# Fitting a minibinder to an arginine-rich hydrolase surface

Arginine is an awkward residue to bind: its charged tip is well solvated, and its long, flexible stem is partly greasy. The site on this target, an alpha/beta hydrolase fold domain-containing protein from Streptomyces, spreads arginines across strands and a helix, beside loops rich in proline and glycine. How should an 82-residue minibinder cover such a mixed surface?

Target sequence: MSLDSRLDPEIAAALAAGPPRPTLLDRLSRASLAELRAARAESDATRPVEGVRVRDHRLPGPEALRVRIYRPEADAPVPAPCLVWFHGGGMVLGTPEADDARVSAYAREVGCVVVSVAYRLAPEHPHPVPVEDCYRALRWTAGRARALGIDPQRLAVGGISAGGGLAAATA

Starting binder: LREELEKLGMIVISIEELPDGYQEIIFKPRNKKNGRKNLEEAIDLLAKVSDPEIREELLRWKQETLDEYDRNPDAEIIVVIR

Folding the sequences together gives this model.
């Protein structure tokens, strides 16, 4: 199952409005971006995630790549279906933690494992790095599915906003 | 199983029981001098005690796991076995 790959509506609206007004990207600076990321991380930190076991894992490879793995605590099949999730944030913001509640609900309600990718962000890591990180995580999950307790025939990708675009690109 | 992995020089970070007799195991090699050889033996042990389809996957990616150890000796390994 794939989610819609549309852009973030606020970002899409800003881009569609055209050149007469500054876009969000035009007003961002590295200092402002650092402050936004810090505020986002503080807001996201230590949120309780009910009904799922959550852990962070660093993928093999020359570059660090973190995934956040959500496994339902209630009775769920093993091997389980799996959703590889790509968070939103215009590829310049965001973390898996921002979607903890949403993807935990998916894990509980579907009985699936969610693998949320902390793909590297622009501008420090410009295209194609975010999509390559997402693909790395997808290949890792698929290649080791049974040894992760995942049914390799029930693997899907998804995301919202910029993450939806990444899901479409990696499918 | 923890004791066997620890005898092979692994640090067992966690073992979690899952439904239907599955276990999730997170571990890494304790020391770097013999760590690669010890890790290979640990993967072989896990493959030996696992269901055949899991065994096949563990052995298929064994070389990639050992290559990652060469790059990053602190790398953690996650497996789910039955």
């Amino acid at each position: 199952m794939s989610l819609d790959s549309r852009l973030d509506p606020e970002i899409a609206a800003a881009l569609a409005a055209g050149p007469p007004r500054p876009t969000l990207l035009d007003r961002l600076s590295r200092a402002s971006l650092a402050e936004l990321r810090a505020a986002r991380a503080e807001s996201d930190a230590t949120r309780p995630v009910e009904g799922v076991r959550v852990r962070d894992h660093r993928l093999p490879g020359p570059e660090a790549l973190r995934v956040r793995i959500y496994r339902p605590e209630a009775d769920a099949p093993v091997p389980a279906p799996c959703l590889v999730w790509f968070h939103g944030g215009g590829m310049v913001l965001g973390t898996p933690e921002a979607d903890d509640a949403r993807v935990s609900a998916y894990a509980r309600e579907v009985g699936c494992v969610v693998v949320s990718v902390a793909y590297r962000l622009a501008p420090e890591h410009p295209h194609p790095v975010p999509v390559e990180d997402c693909y790395r995580a997808l290949r890792w999950t698929a290649g080791r599915a049974r040894a992760l307790g995942i049914d390799p025939q029930r693997l899907a990708v998804g995301g919202i906003s910029a993450g939806g675009g990444l899901a479409a690109a990696t499918a | 199983l923890r004791e066997e992995l620890e005898k092979l020089g692994m640090i067992v970070i966690s073992i979690e029981e899952l439904p239907d007799g599955y276990q999730e195991i997170i571990f890494k090699p304790r020391n770097k001098k013999n760590g690669r050889k010890n890790l290979e033996e640990a993967i072989d042990l896990l493959a030996k005690v696992s269901d055949p389809e899991i065994r096949e996957e563990l052995l298929r990616w064994k070389q990639e796991t050992l290559d990652e150890y060469d790059r990053n000796p602190d790398a953690e390994i996650i497996v789910v076995i039955r």

All structures and outcomes here come from computation, not measurement. Each step mutates the template, the best binder so far, and is judged against it.

## Step 1: L18M/E64Q

Before L18M/E64Q goes on the order sheet, is it expected to hurt binding?

Prediction: Yes, binding suffers badly. In the template, L18 on the binder's first strand rests against target R71, and E64 on its third helix forms a salt bridge with target R144. The mutant cannot be placed reliably. Methionine is more flexible than leucine and glutamine lacks the charge, so either could be responsible.

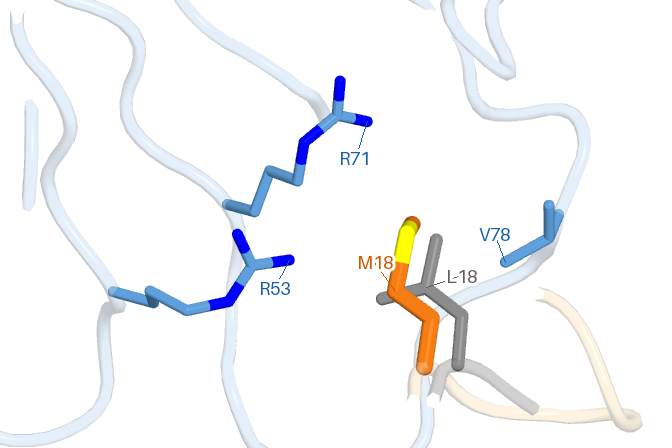
L18M near target R53, R71 and V78, with the old side chain gray, the new one orange and target residues blue. The close-ups each come from a single predicted structure, whose polar contacts are dashed; the description keeps to bonds found in a majority of the models.

## Step 2: E17P/E53D

Is E17P/E53D expected to enhance or reduce affinity?

Prediction: Enhance it, and this becomes the template. Binder position 17, on the first strand, makes no lasting target contact as either residue. On the third helix, D53 keeps the packing and salt bridge that E53 makes with target R146. Proline and the shorter acid may limit flexibility, but the contacts do not explain the gain.

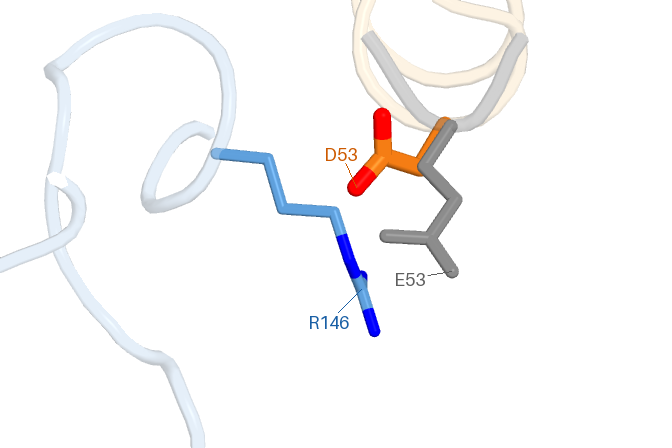
E53D beside target R146.

## Step 3: R71H

Suppose someone swaps in R71H. Would that be a predicted upgrade?

Prediction: No, a downgrade. The binder's R71, on the third helix, lies against target G61 and P62, while the shorter histidine loses steady contact. Binder W61 and T65 gain hydrogen bonds to the target, but the bridge from E64 to target R144 disappears. Arginine's reach may help seat the whole helix.

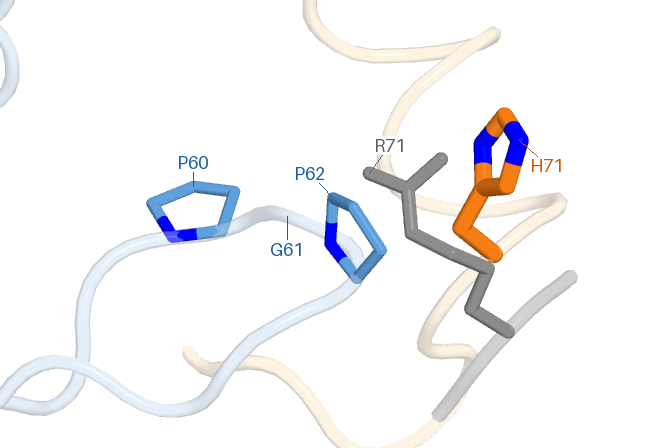
R71H beside target P60, G61 and P62.

## Step 4: E57D/V80T

If E57D/V80T is introduced, what should happen to binding?

Prediction: Binding drops sharply, leaving no trustworthy pose. Binder E57, on the third helix, hydrogen-bonds to the backbone of target A145, R146 and A147. V80, on the third strand, pairs backbone to backbone with target A147 and touches L148 and G149. Aspartate may fall short, or threonine's hydroxyl may be unwelcome in a nonpolar contact.

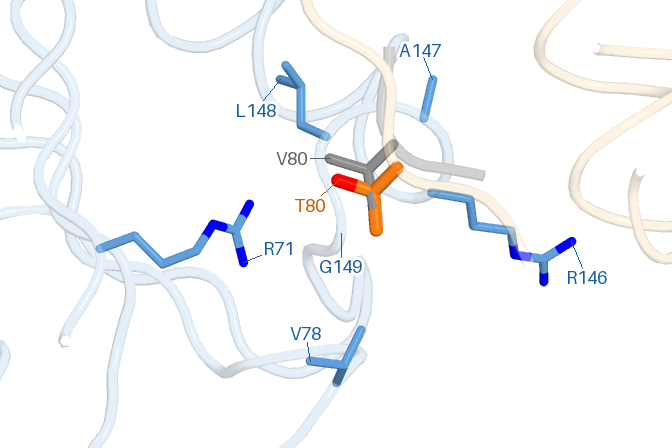
V80T with target R71, V78 and R146 through G149.

## Step 5: E68G

What is the computed verdict on E68G: tighter, looser or the same?

Prediction: Looser. On the binder's third helix, E68 leans on target P60 and hydrogen-bonds to the backbone of G61. Glycine only grazes them, and binder E64 loses its bridge to target R144, despite a new hydrogen bond there from T65. Removing the side chain probably costs an anchor, and glycine also tends to destabilize helices.

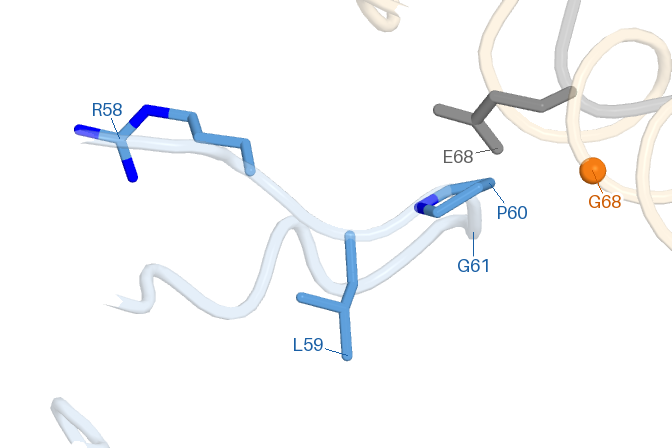
E68G beside target R58, L59, P60 and G61.

## Step 6: E64R

Before ordering E64R, should we expect it to hurt binding?

Prediction: Yes, severely. Binder E64 touches target P60 and pairs with R144, whereas the arginine mutant finds no convincing pose. Turning attraction into repulsion is the likely cause, and loss of this acid could also account for step 1.

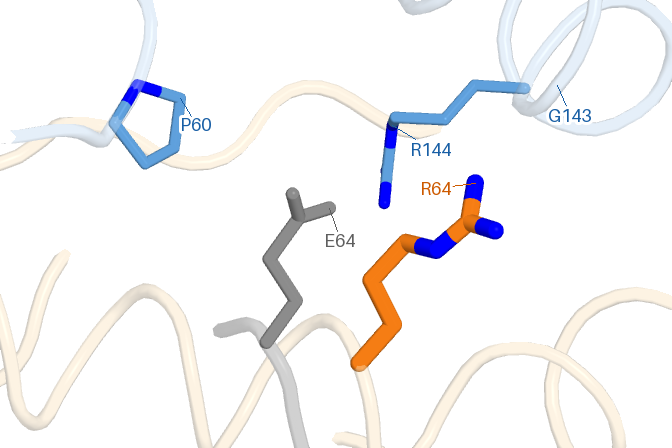
E64R near target P60, G143 and R144.

## Step 7: L18F/E68P

Is L18F/E68P expected to raise or lower affinity?

Prediction: Lower it greatly. Binder L18 meets target R71 and E68 holds the target's P60–G61 loop, but the mutant has no dependable placement. Phenylalanine may crowd the strand contact, while proline removes the acid and can distort the helix. Their separate effects are unknown.

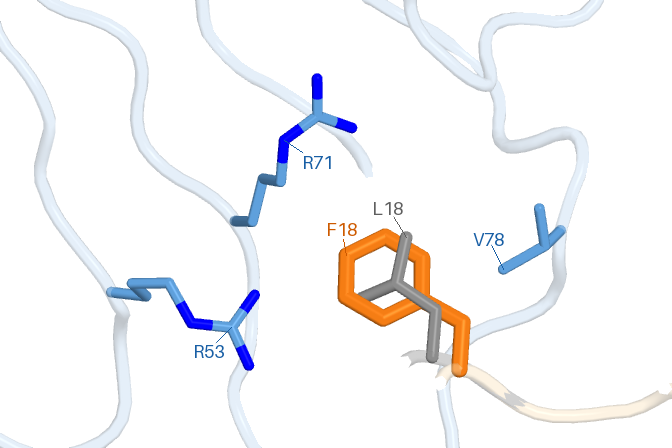
L18F near target R53, R71 and V78.

## Step 8: E76R

Would swapping in E76R improve predicted binding?

Prediction: No, it is a downgrade. This binder loop position only brushes target H57 with either side chain, so direct contacts explain little. Elsewhere, binder E57 loses its hydrogen bond to the backbone of target A145. Added positive charge may be unfavorable near an arginine-rich surface.

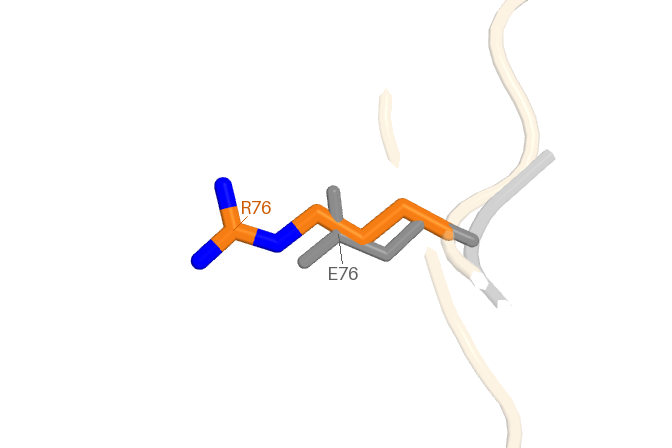
E76R, with no target residue close enough to draw.

## Step 9: L58I/R60E

What does introducing L58I/R60E do to modelled binding?

Prediction: Binding decreases. Both positions lie on the binder's third helix. L58's faint contact with target A147 disappears with isoleucine. R60 only skims target G143, whereas E60 forms a salt bridge with R146. However, binder D53 loses that same arginine, and P19 leaves target V78. The new bridge appears to replace an old one, though isoleucine's poorer fit in helices could also matter.

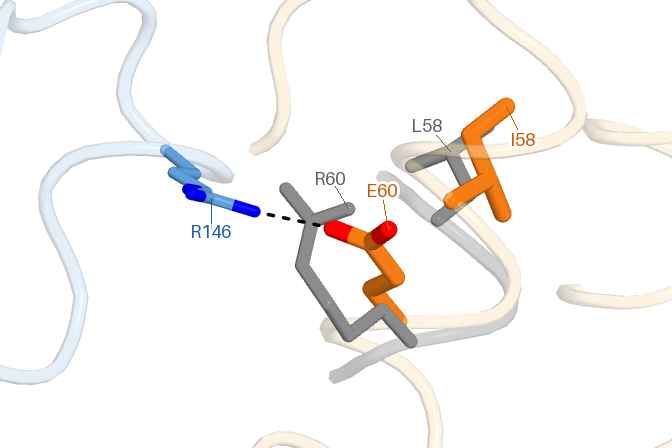
R60E and L58I with target R146, the old binder laid onto the new pose.

## Step 10: S14M

Is S14M predicted to bind tighter, looser or the same?

Prediction: About the same, so the template stays. On the binder's first strand, serine has a glancing contact with target R55, while methionine settles against R53. The added packing may be too exposed to count for much.

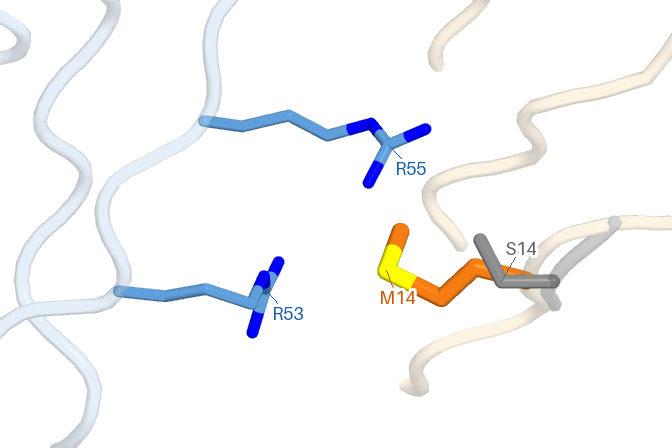
S14M near target R53 and R55.

## Step 11: E16D/E68F

Before E16D/E68F is ordered, is it expected to harm binding?

Prediction: Yes, heavily, with no reliable pose remaining. Binder E16, on the first strand, lies against target R53 and bridges to R55, which aspartate may struggle to reach. Phenylalanine cannot reproduce E68's hydrogen bond to target G61. That fits the earlier losses at position 68, without proving which mutation dominates.

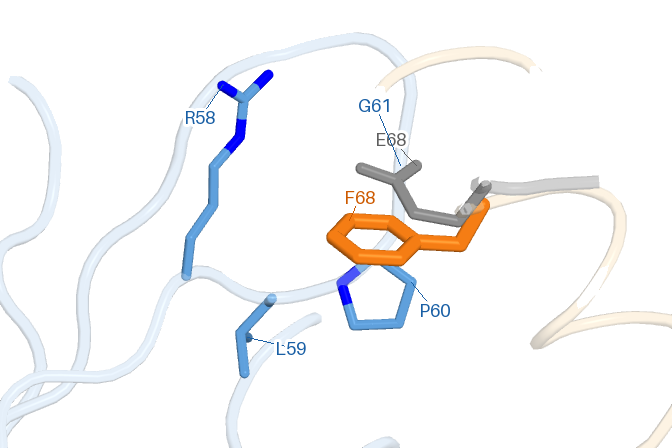
E68F beside target R58 through G61, the variant laid onto the earlier design's pose.

## Step 12: T65D

Is T65D expected to be affinity-enhancing or affinity-reducing?

Prediction: Enhancing, and it becomes the template. On the binder's third helix, threonine makes only marginal contact with target R144, while aspartate forms a salt bridge to it. Binder W61 also gains a hydrogen bond to the backbone of target G143, although E57 loses its bond to A145. Unlike in step 9, the new acid joins the existing one, here E64, which plausibly explains the gain.

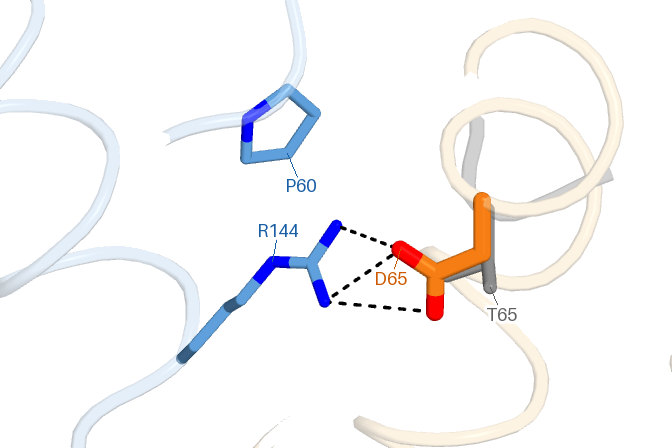
T65D near target P60 and R144.

## Step 13: R71M

Suppose R71M goes in. Is that a predicted upgrade?

Prediction: No, a large downgrade. Binder R71 covers target G61 and P62, but methionine just grazes G61. Binder Y22 and E64 also lose contact with target P79 and P60 respectively, while I78 gains L148. Since histidine also fares worse, this spot seems to need arginine's full reach or its flat, charged tip.

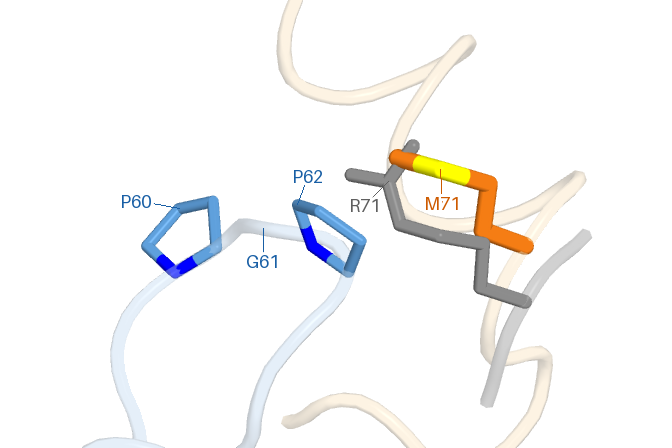
R71M beside target P60, G61 and P62.

## Step 14: W61N/I78L

What is expected of binding once W61N/I78L is introduced?

Prediction: Binding increases, and both mutations enter the template. On the binder's third helix, N61 keeps tryptophan's hydrogen bond to the backbone of target G143 and its contact with R144, using much less bulk. On the third strand, I78 presses against target H57, whereas leucine lightly touches R55, H57, I69, A147 and L148. The pair may settle more easily, but neither mutation can be credited alone.

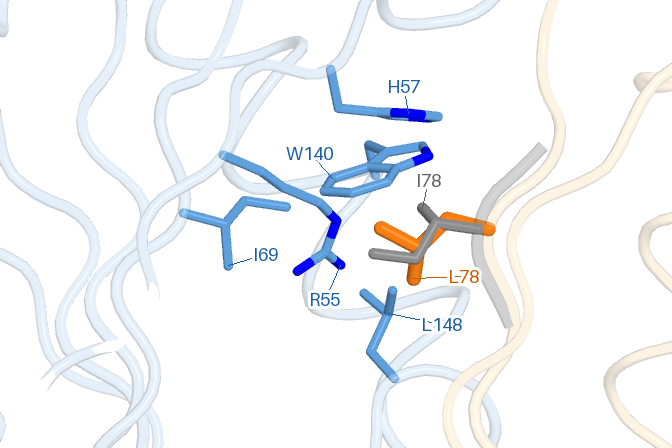
I78L among target R55, H57, I69, W140 and L148.

## Step 15: S50A/N61F

What is the computed verdict on S50A/N61F: tighter, looser or the same?

Prediction: Essentially the same, and the template is kept. Binder loop position 50 has no steady target contact either way. F61 gives up the hydrogen bond but lies against target G143 and R144. Meanwhile binder S14 gains a hydrogen bond to target R55, and L58 leaves A147. Packing may compensate for the lost bond at position 61.

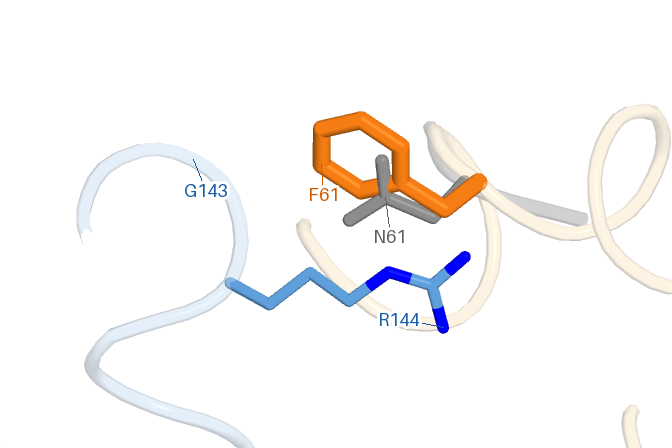
N61F beside target G143 and R144.

## Step 16: N61K/E76K

Before N61K/E76K goes on the order sheet, is it expected to hurt?

Prediction: Yes, binding suffers, and the template stands. Binder K61 touches target G143 and R144 without asparagine's hydrogen bond, and K76 still only brushes H57. Binder E24 loses its salt bridge to target R71. Since phenylalanine also lacks the hydrogen bond, added positive charge is the likelier cause, echoing E76R.

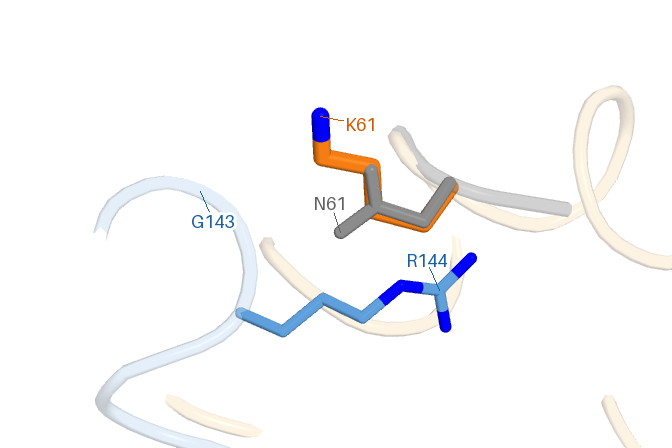
N61K beside target G143 and R144.

## What this target wants

The best design comes from step 14 and carries E17P/E53D/W61N/T65D/I78L. It has a confidently modelled interface and is predicted to bind far better than the start.

Final binder: LREELEKLGMIVISIEPLPDGYQEIIFKPRNKKNGRKNLEEAIDLLAKVSDPDIREELLRNKQEDLDEYDRNPDAEILVVIR

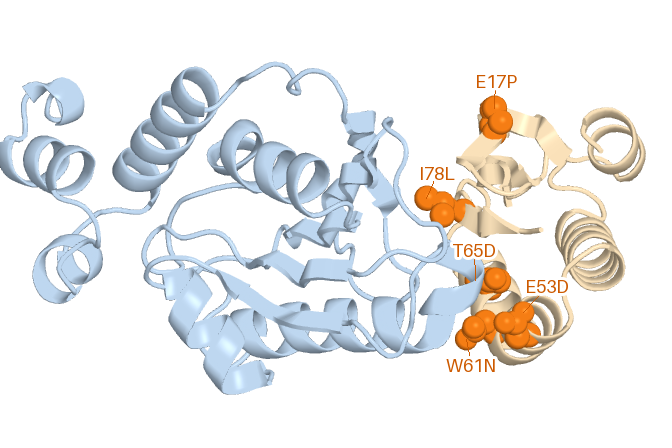
The final complex, with the target pale blue, the binder pale orange and side chains that differ from the start as orange spheres.

The predictions favor acids along the binder's third helix: D53 and E57 for target R146, and E64 and D65 for target R144. They also favor side chains that reach the target's backbone and loops, with E57 at R146 and A147, E68 at P60 and G61, and binder R71 at G61 and P62. Binder position 61 appears to accept a neutral residue, polar or aromatic.

On the binder's strands, the best model keeps E16 and E24 paired with target arginines. Nonpolar L18 and I26 lie against target R71 and R55, P19 and Y22 cover target V78, and V80 pairs with the backbone of target A147. None of these is tested alone.

The predictions disfavor positive charge at binder positions 64 and 76, and possibly 61. They also argue against replacing binder E68 or R71 and, less certainly, against shortening E16 or E57. A new contact looks most useful when the existing ones survive alongside it.